# Side-chain replacements in a minibinder against a DUF4286 family protein

The target, a DUF4286 family protein from Fastidiosibacteraceae: MILYQVNLEVDKGIAERYLTWLNHHKDEMLKFKGFIDANIYLDQQQTKQDQLTLSVIYQIISMDELNEYFRIHAKAMQEEGIARFGGRFHASRRILRPYNDEKAPPSPD

The starting binder, 80 residues long: SNYLGIKIKNMDEFEEAGEKIIKEIGDPEKAAKILAEILKKNGMLAPIYIKTLKFIAEHNKEHRELFKLAVKYAEELAKQ

Computed backbone of the complex, before any changes:
């Protein structure tokens, strides 16, 4: 099980419209092979005055399915956000795996 | 008003412009033709922008007819 975390900073002037679109966008993401679930989280701390900080966390079966998404679909999906809201949001991404004390493989450098 | 001079950076700004234009003009056909020309002048007739406009037409319930007509005219301009 892999977590694909998309961290978003969105201009507050478009936040409601962005969240409406993002709910639809995450449901389209769930149609890809190995995407099991998607949840939107508002950042509890909200340290920026003019921007809303939030994350979408996708649960994906394995790194193989996430790599397939990056190879085939990621450009088109990211272009959708830029076409709709470009210049009004910033995205950064993390890929997370469960920690397992006895079986955790070392991360590549 | 000089609607064809409007500059937009993204389709969210386009949607807002469309809502203002229909309120001023009142005629969906005329407003939609103007909106399609705005997309052309801003270089936004590529397939990704047409797809985004279709999303807007499906989800903007108050102005659905306007944006459906804008899809029609934008697709016509994209074929030229």
């Amino acid at each position: 099980m892999i977590l694909y975390q998309v961290n978003l900073e969105v201009d507050k002037g478009i936040a409601e419209r962005y969240l409406t679109w993002l709910n639809h966008h995450k449901d389209e993401m769930l149609k890809f092979k190995g995407f099991i679930d998607a949840n939107i989280y508002l950042d509890q701390q909200q340290t920026k005055q003019d921007q809303l900080t939030l994350s979408v966390i996708y649960q994906i079966i394995s790194m193989d399915e996430l790599n397939e998404y990056f190879r085939i679909h990621a450009k088109a999906m990211q272009e959708e956000g830029i076409a709709r809201f470009g210049g009004r949001f910033h995205a950064s991404r993390r890929i997370l795996r469960p920690y397992n004390d006895e079986k955790a493989p070392p991360s590549p450098d | 008003s000089n609607y064809l001079g409007i500059k937009i950076k993204n389709m969210d700004e386009f949607e807002e412009a469309g809502e203002k234009i229909i309120k001023e003009i009142g005629d969906p056909e005329k407003a939609a033709k103007i909106l399609a020309e705005i997309l052309k002048k801003n270089g936004m007739l590529a397939p990704i922008y047409i797809k985004t406009l279709k999303f807007i037409a499906e989800h903007n319930k108050e102005h659905r007819e306007l944006f459906k007509l804008a899809v029609k005219y934008a697709e016509e301009l994209a074929k030229q």

The site was mostly helical, with Arg17, Trp21, His24 and Glu28 on one stretch of the target and Glu80, Ala83, Arg84 and Phe85 on another, followed by a loop. The binder met it with its first and third helices and the loop residue Asn10. All structures and changes in binding described here came from computation, not experiment. Each design was built on the best one so far, the incumbent, and compared with it.

## Glu15 to Asp, Tyr49 to Pro

The first design had aspartate in place of Glu15, which formed a salt bridge with the target's Arg84, and proline in place of Tyr49, which lay against the target's Ala83. This binder was predicted to underperform the starting one badly, and no reliable pose emerged. Aspartate may have been too short for the bridge, or proline may have distorted the third helix.

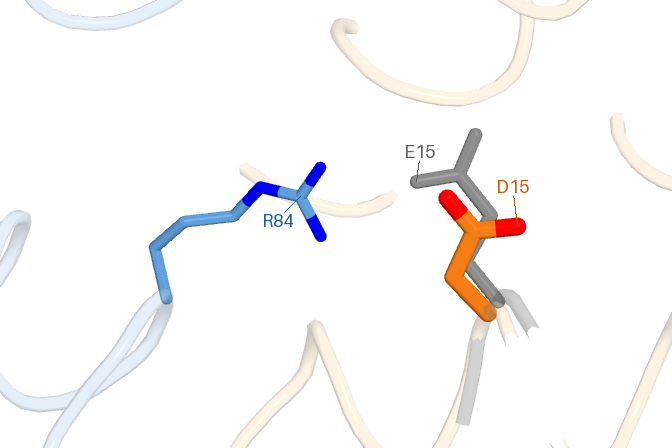
Aspartate in place of Glu15 near the target's Arg84, with the old side chain gray, the new one orange and target residues blue. Only one of the repeated predictions is pictured each time, with dashes for its possible hydrogen bonds; only those that persist from model to model count as bonds in the text.

## Ile48 to Val, Thr52 to Gln, His59 to Leu

Next came valine in place of Ile48, glutamine in place of Thr52 and leucine in place of His59. Ile48 had rested on the target's Glu80 and Thr52 on its Arg84, while His59 had no lasting contact. The computed result was tighter binding, and this design became the incumbent.

On the target, Val48 touched Glu80 and Ala83, Leu59 covered His24, and Gln52 hydrogen-bonded to Trp21 while lying against Glu80 and Arg84. The binder's Lys51 gained a salt bridge to the target's Glu28, although Phe55 left the target's Trp21 and His24. Glutamine's longer polar reach plausibly helped, but the three replacements shared the credit.

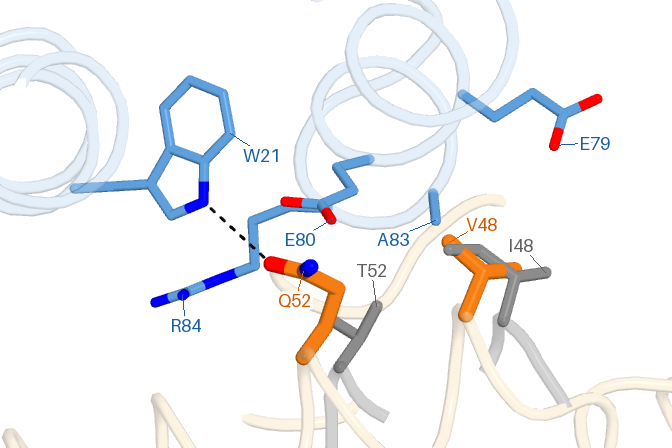
Valine in place of Ile48 and glutamine in place of Thr52, with the target's Trp21, Glu80, Ala83 and Arg84.

## Phe55 to Met

With methionine in place of Phe55, whose ring now sat against the target's Glu28, predicted binding improved, and the replacement was carried forward. Met55 settled on the target's Trp21. A flexible, sulfur-containing chain probably fitted that indole better than a rigid ring could.

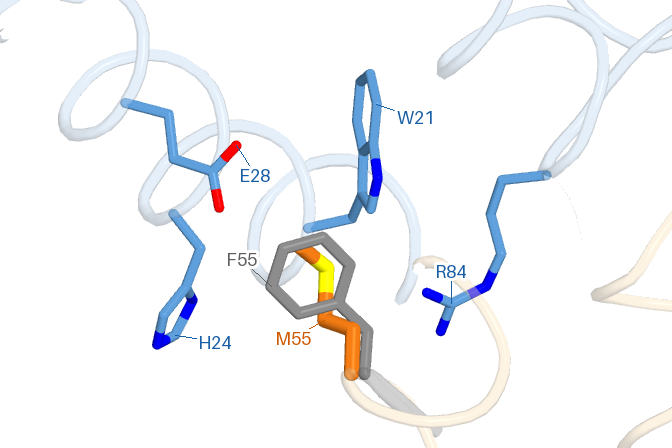
Methionine in place of Phe55, with the target's Trp21, His24, Glu28 and Arg84.

## Met11 to Phe, Glu15 to Tyr, Glu16 to His

The first helix received phenylalanine in place of Met11, tyrosine in place of Glu15 and histidine in place of Glu16. Met11 had nestled against the target's Ala83 and Arg84, and the glutamates had paired with its Arg84 and Arg17, respectively. The variant's modelled grip was far looser, with no dependable pose. Trading acids for bulky rings beside arginines was a likely cause, though no one replacement could be blamed.

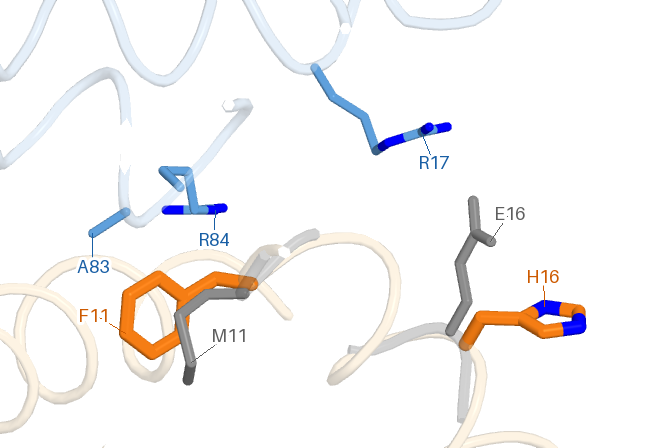
Phenylalanine in place of Met11 and histidine in place of Glu16, overlaid on the earlier pose beside the target's Arg17, Ala83 and Arg84.

## Gln52 to Arg

This design had only arginine in place of Gln52, the residue that hydrogen-bonded to the target's Trp21 and leaned on its Arg84. It was predicted to fall far short of the incumbent and could not be placed with confidence. Arginine cannot accept a hydrogen bond from an indole, and it would presumably have brought positive charge close to Arg84.

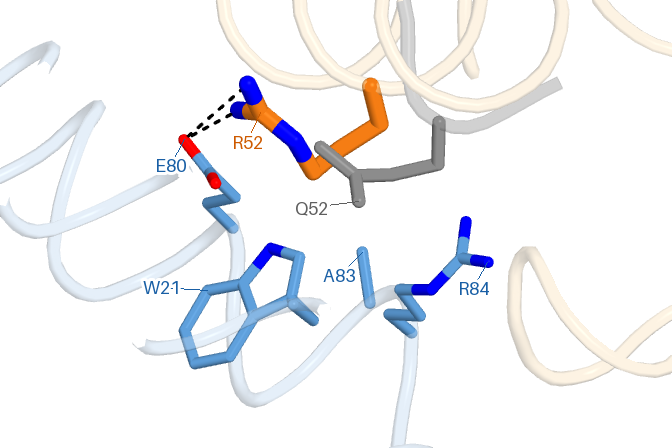
Arginine in place of Gln52, with the target's Trp21, Glu80, Ala83 and Arg84.

## Glu15 to Leu, Lys51 to Leu

Leucine went in place of both Glu15, partner of the target's Arg84, and Lys51, which bridged to the target's Glu28 and Glu80. The calculation gave much weaker binding and no convincing pose. Leucine can sustain neither kind of ion pair, so lost charge complementarity was the natural suspect.

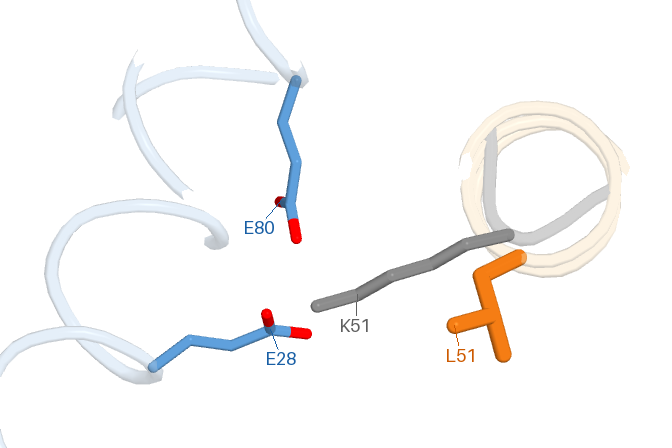
Leucine in place of Lys51, overlaid on the earlier pose beside the target's Glu28 and Glu80.

## Gln52 to Leu, Met55 to Phe

Leucine in place of Gln52 and phenylalanine in place of Met55 altered both residues that touched the target's Trp21. Predicted binding got worse. Leu52 lay against the target's Glu80, Ala83 and Arg84, Phe55 turned to its His24 and Glu28, and the binder's Met11 lost its packing on Ala83. The added nonpolar contact apparently did not make up for leaving Trp21.

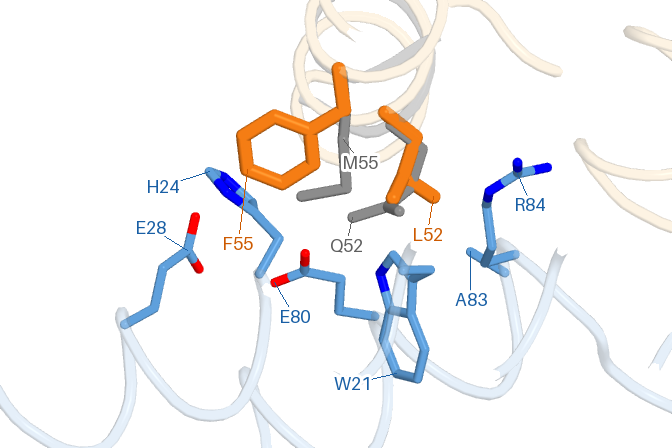
Leucine in place of Gln52 and phenylalanine in place of Met55, with target residues including Trp21, His24 and Arg84.

## Gln52 to Met

Methionine in place of Gln52 exchanged the amide bonded to the target's Trp21 for a nonpolar chain of similar length. The predicted hold on the target was far looser. Met52 still touched the target's Arg84, and Glu80 too, but made no hydrogen bond, which suggested that the amide itself mattered. The contacts did not explain why this fared worse than the preceding pair.

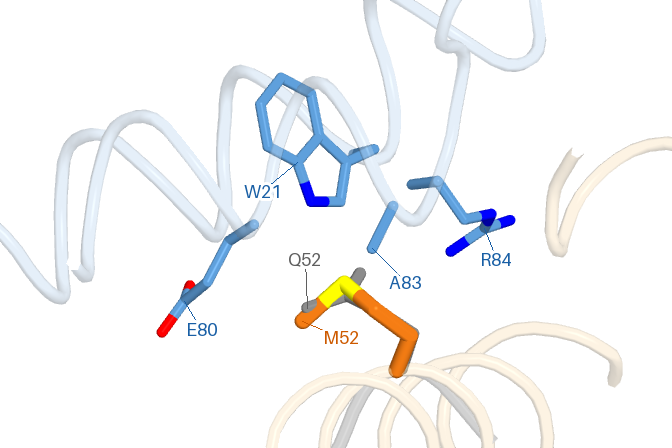
Methionine in place of Gln52, with the target's Trp21, Glu80, Ala83 and Arg84.

## Gln52 to Asn, Met55 to Phe

Here the residues facing the target's Trp21 changed again, with asparagine in place of Gln52 and phenylalanine in place of Met55. In the model, this binder trailed the incumbent by a wide margin. Asn52 stayed against the target's Arg84 but hydrogen-bonded to the backbone of Glu80, and Phe55 met the target's His24. The shorter amide seemed unable to reach Trp21, though the phenylalanine may have contributed to the loss.

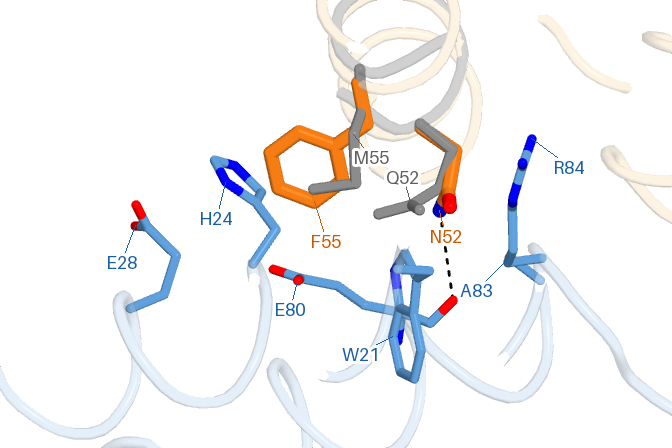
Asparagine in place of Gln52 and phenylalanine in place of Met55, with target residues including Trp21, His24 and Glu80.

## Glu16 to Pro, Met55 to Phe

Proline in place of Glu16, the partner of the target's Arg17, was combined with phenylalanine in place of Met55, which lay on the target's Trp21. Computed binding was much weaker. Pro16 made no stable contact, and Phe55 shifted to the target's Glu28. Phenylalanine was already the less favored residue there, and proline probably added to the cost by abandoning Arg17 and straining the first helix.

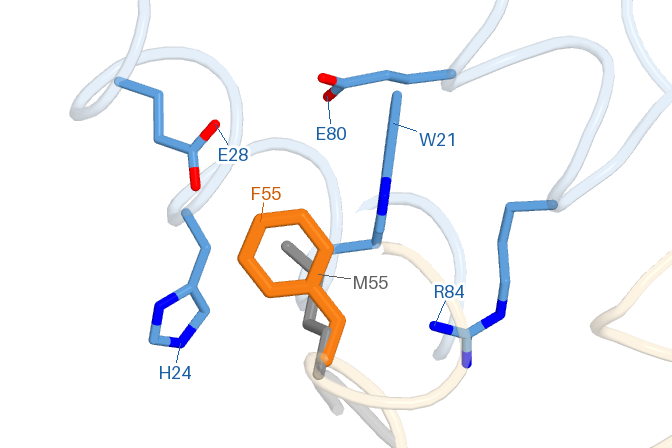
Phenylalanine in place of Met55, with the target's Trp21, His24, Glu28, Glu80 and Arg84.

## Glu15 to Leu, Glu16 to Asp, Tyr49 to Leu

This design carried leucine in place of Glu15, aspartate in place of Glu16 and leucine in place of Tyr49. The old residues had contacted the target's Arg84, Arg17 and Ala83, respectively. Predicted binding dropped sharply, leaving no trustworthy pose. As in every design that altered Glu15, losing the bridge to Arg84 was a plausible cause, but that position was never changed alone.

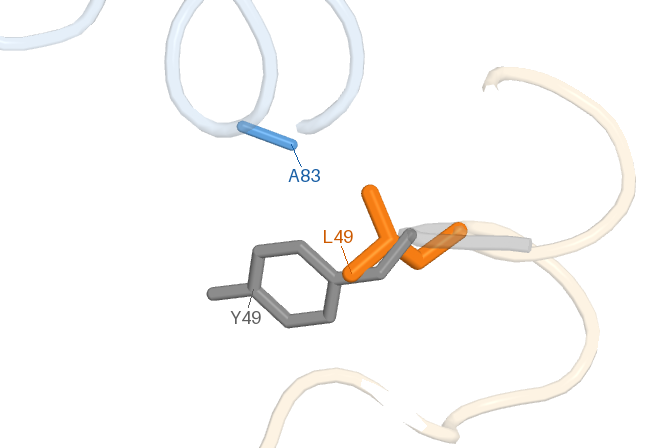
Leucine in place of Tyr49, overlaid on the earlier pose beside the target's Ala83.

## Val48 to Leu, Lys51 to Tyr

Leucine went in place of Val48, which touched the target's Glu80 and Ala83, and tyrosine in place of Lys51, which paired with its Glu28 and Glu80. The variant's expected grip was far looser. Leu48 reached the target's Glu79 as well and Tyr51 lay on Glu80, but the lysine's salt bridges vanished, along with Gln52's bond to Trp21 and Met11's packing on Ala83. The larger side chains may have unseated their neighbors.

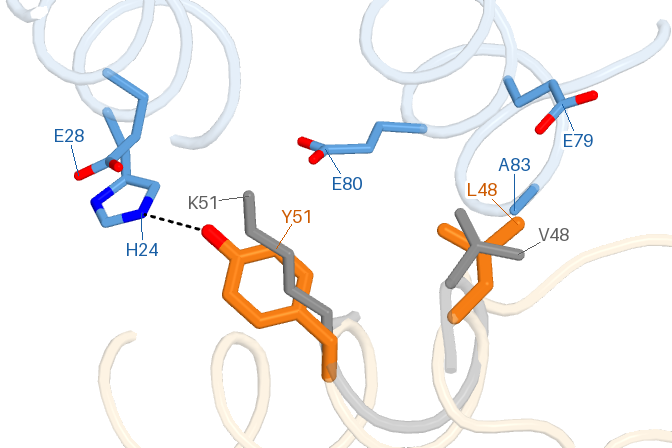
Leucine in place of Val48 and tyrosine in place of Lys51, with the target's Glu28, Glu79, Glu80 and Ala83.

## Gly26 to Lys

The binder with lysine in place of Gly26, a loop residue with no persistent target contact, was predicted to roughly match the incumbent, which was retained. Lys26 found no partner either, presumably because it lay too far from the site.

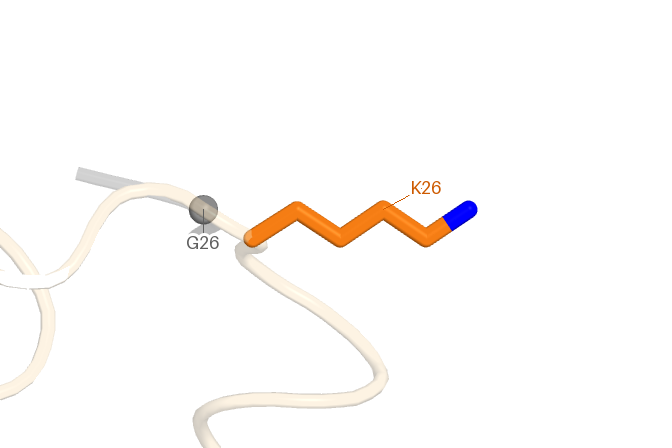
Lysine in place of Gly26, with no target residue near enough to be drawn.

## Glu16 to Gln, Leu66 to Gly

Glutamine in place of Glu16, which formed a salt bridge with the target's Arg17, came with glycine in place of Leu66, a fourth-helix residue without steady target contact. Computed binding was tighter, and this design became the incumbent.

Gln16 both hydrogen-bonded to Arg17 and lay against it, while Gln52 gained a hydrogen bond to the target's Arg84. A neutral amide may have sufficed because the binder's Asp12 also paired with Arg17. Gly66 made no contact, but an indirect effect could not be excluded.

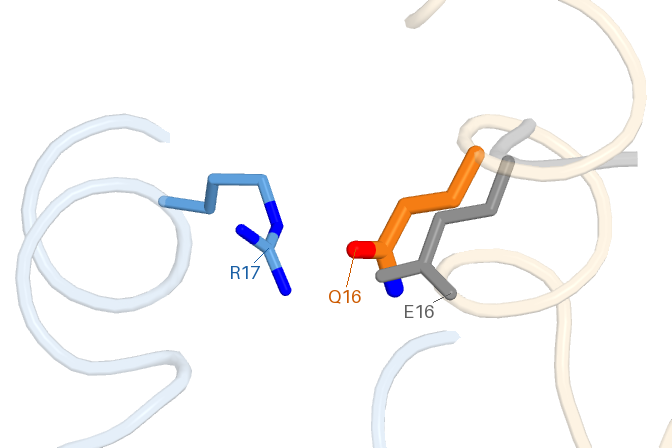
Glutamine in place of Glu16, with the target's Arg17.

## Ile56 to Leu

With leucine in place of Ile56, which pressed against the target's Arg84, modelled binding worsened. Leu56 only grazed the arginine. The two residues are isomers, so the branch nearer the backbone in isoleucine probably filled this spot better.

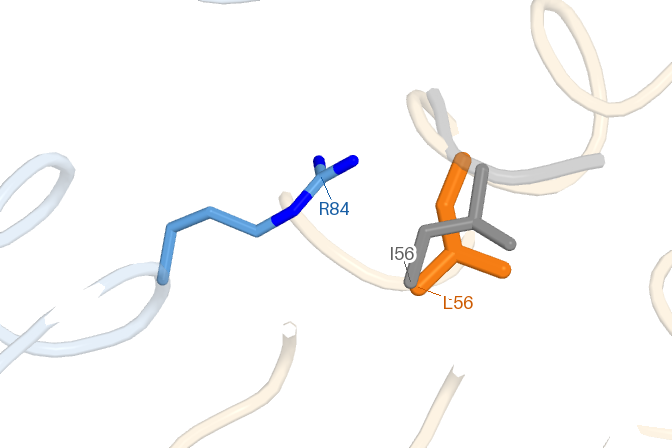
Leucine in place of Ile56, with the target's Arg84.

## Gln52 to Trp, Leu59 to Gln

This design had tryptophan in place of Gln52, by now hydrogen-bonded to the target's Trp21 and Arg84, and glutamine in place of Leu59, which covered the target's His24. Its predicted grip was far looser, and no credible pose was found. An indole was probably too bulky for the glutamine's space, and the nonpolar cover on His24 may also have been missed.

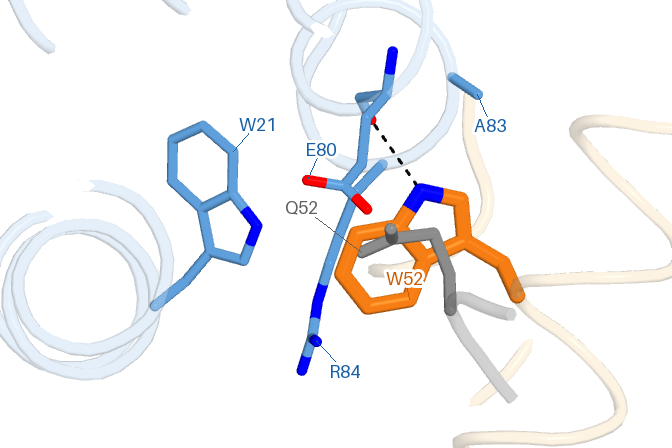
Tryptophan in place of Gln52, with the target's Trp21, Glu80, Ala83 and Arg84.

## The final binder and what the target wants

The best design overall carried Gln16, Val48, Gln52, Met55, Leu59 and Gly66, and was predicted to bind far better than the starting binder, with a confidently modelled interface.

Its sequence: SNYLGIKIKNMDEFEQAGEKIIKEIGDPEKAAKILAEILKKNGMLAPVYIKQLKMIAELNKEHREGFKLAVKYAEELAKQ

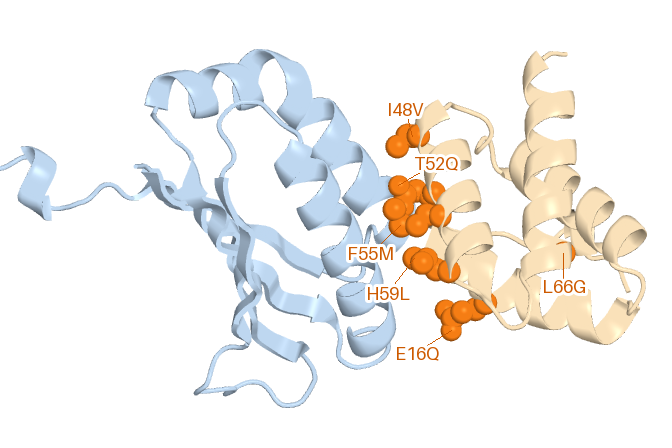
The final complex, with the target pale blue, the binder pale orange and side chains that differ from the start as orange spheres.

The predictions favored a binder that surrounded the target's Arg84, with backbone hydrogen bonds from Met11 and Asp12, a salt bridge from Glu15, and packing from Asn10 and Ile56. Single replacements gave the firmest preferences: glutamine at binder position 52, bonding to the target's Trp21 and Arg84; methionine over phenylalanine at 55, against Trp21; and isoleucine over leucine at 56.

Less certainly, since these changed only in combination, they favored glutamate at 15, lysine at 51 near the target's Glu80, glutamine at 16 beside its Arg17, a compact valine at 48, tyrosine at 49 on its Ala83, and leucine at 59 over its His24. They argued against proline in the contacting helices, nonpolar or aromatic residues at 15 and 51, and a positive, nonpolar, shorter or bulkier side chain at 52.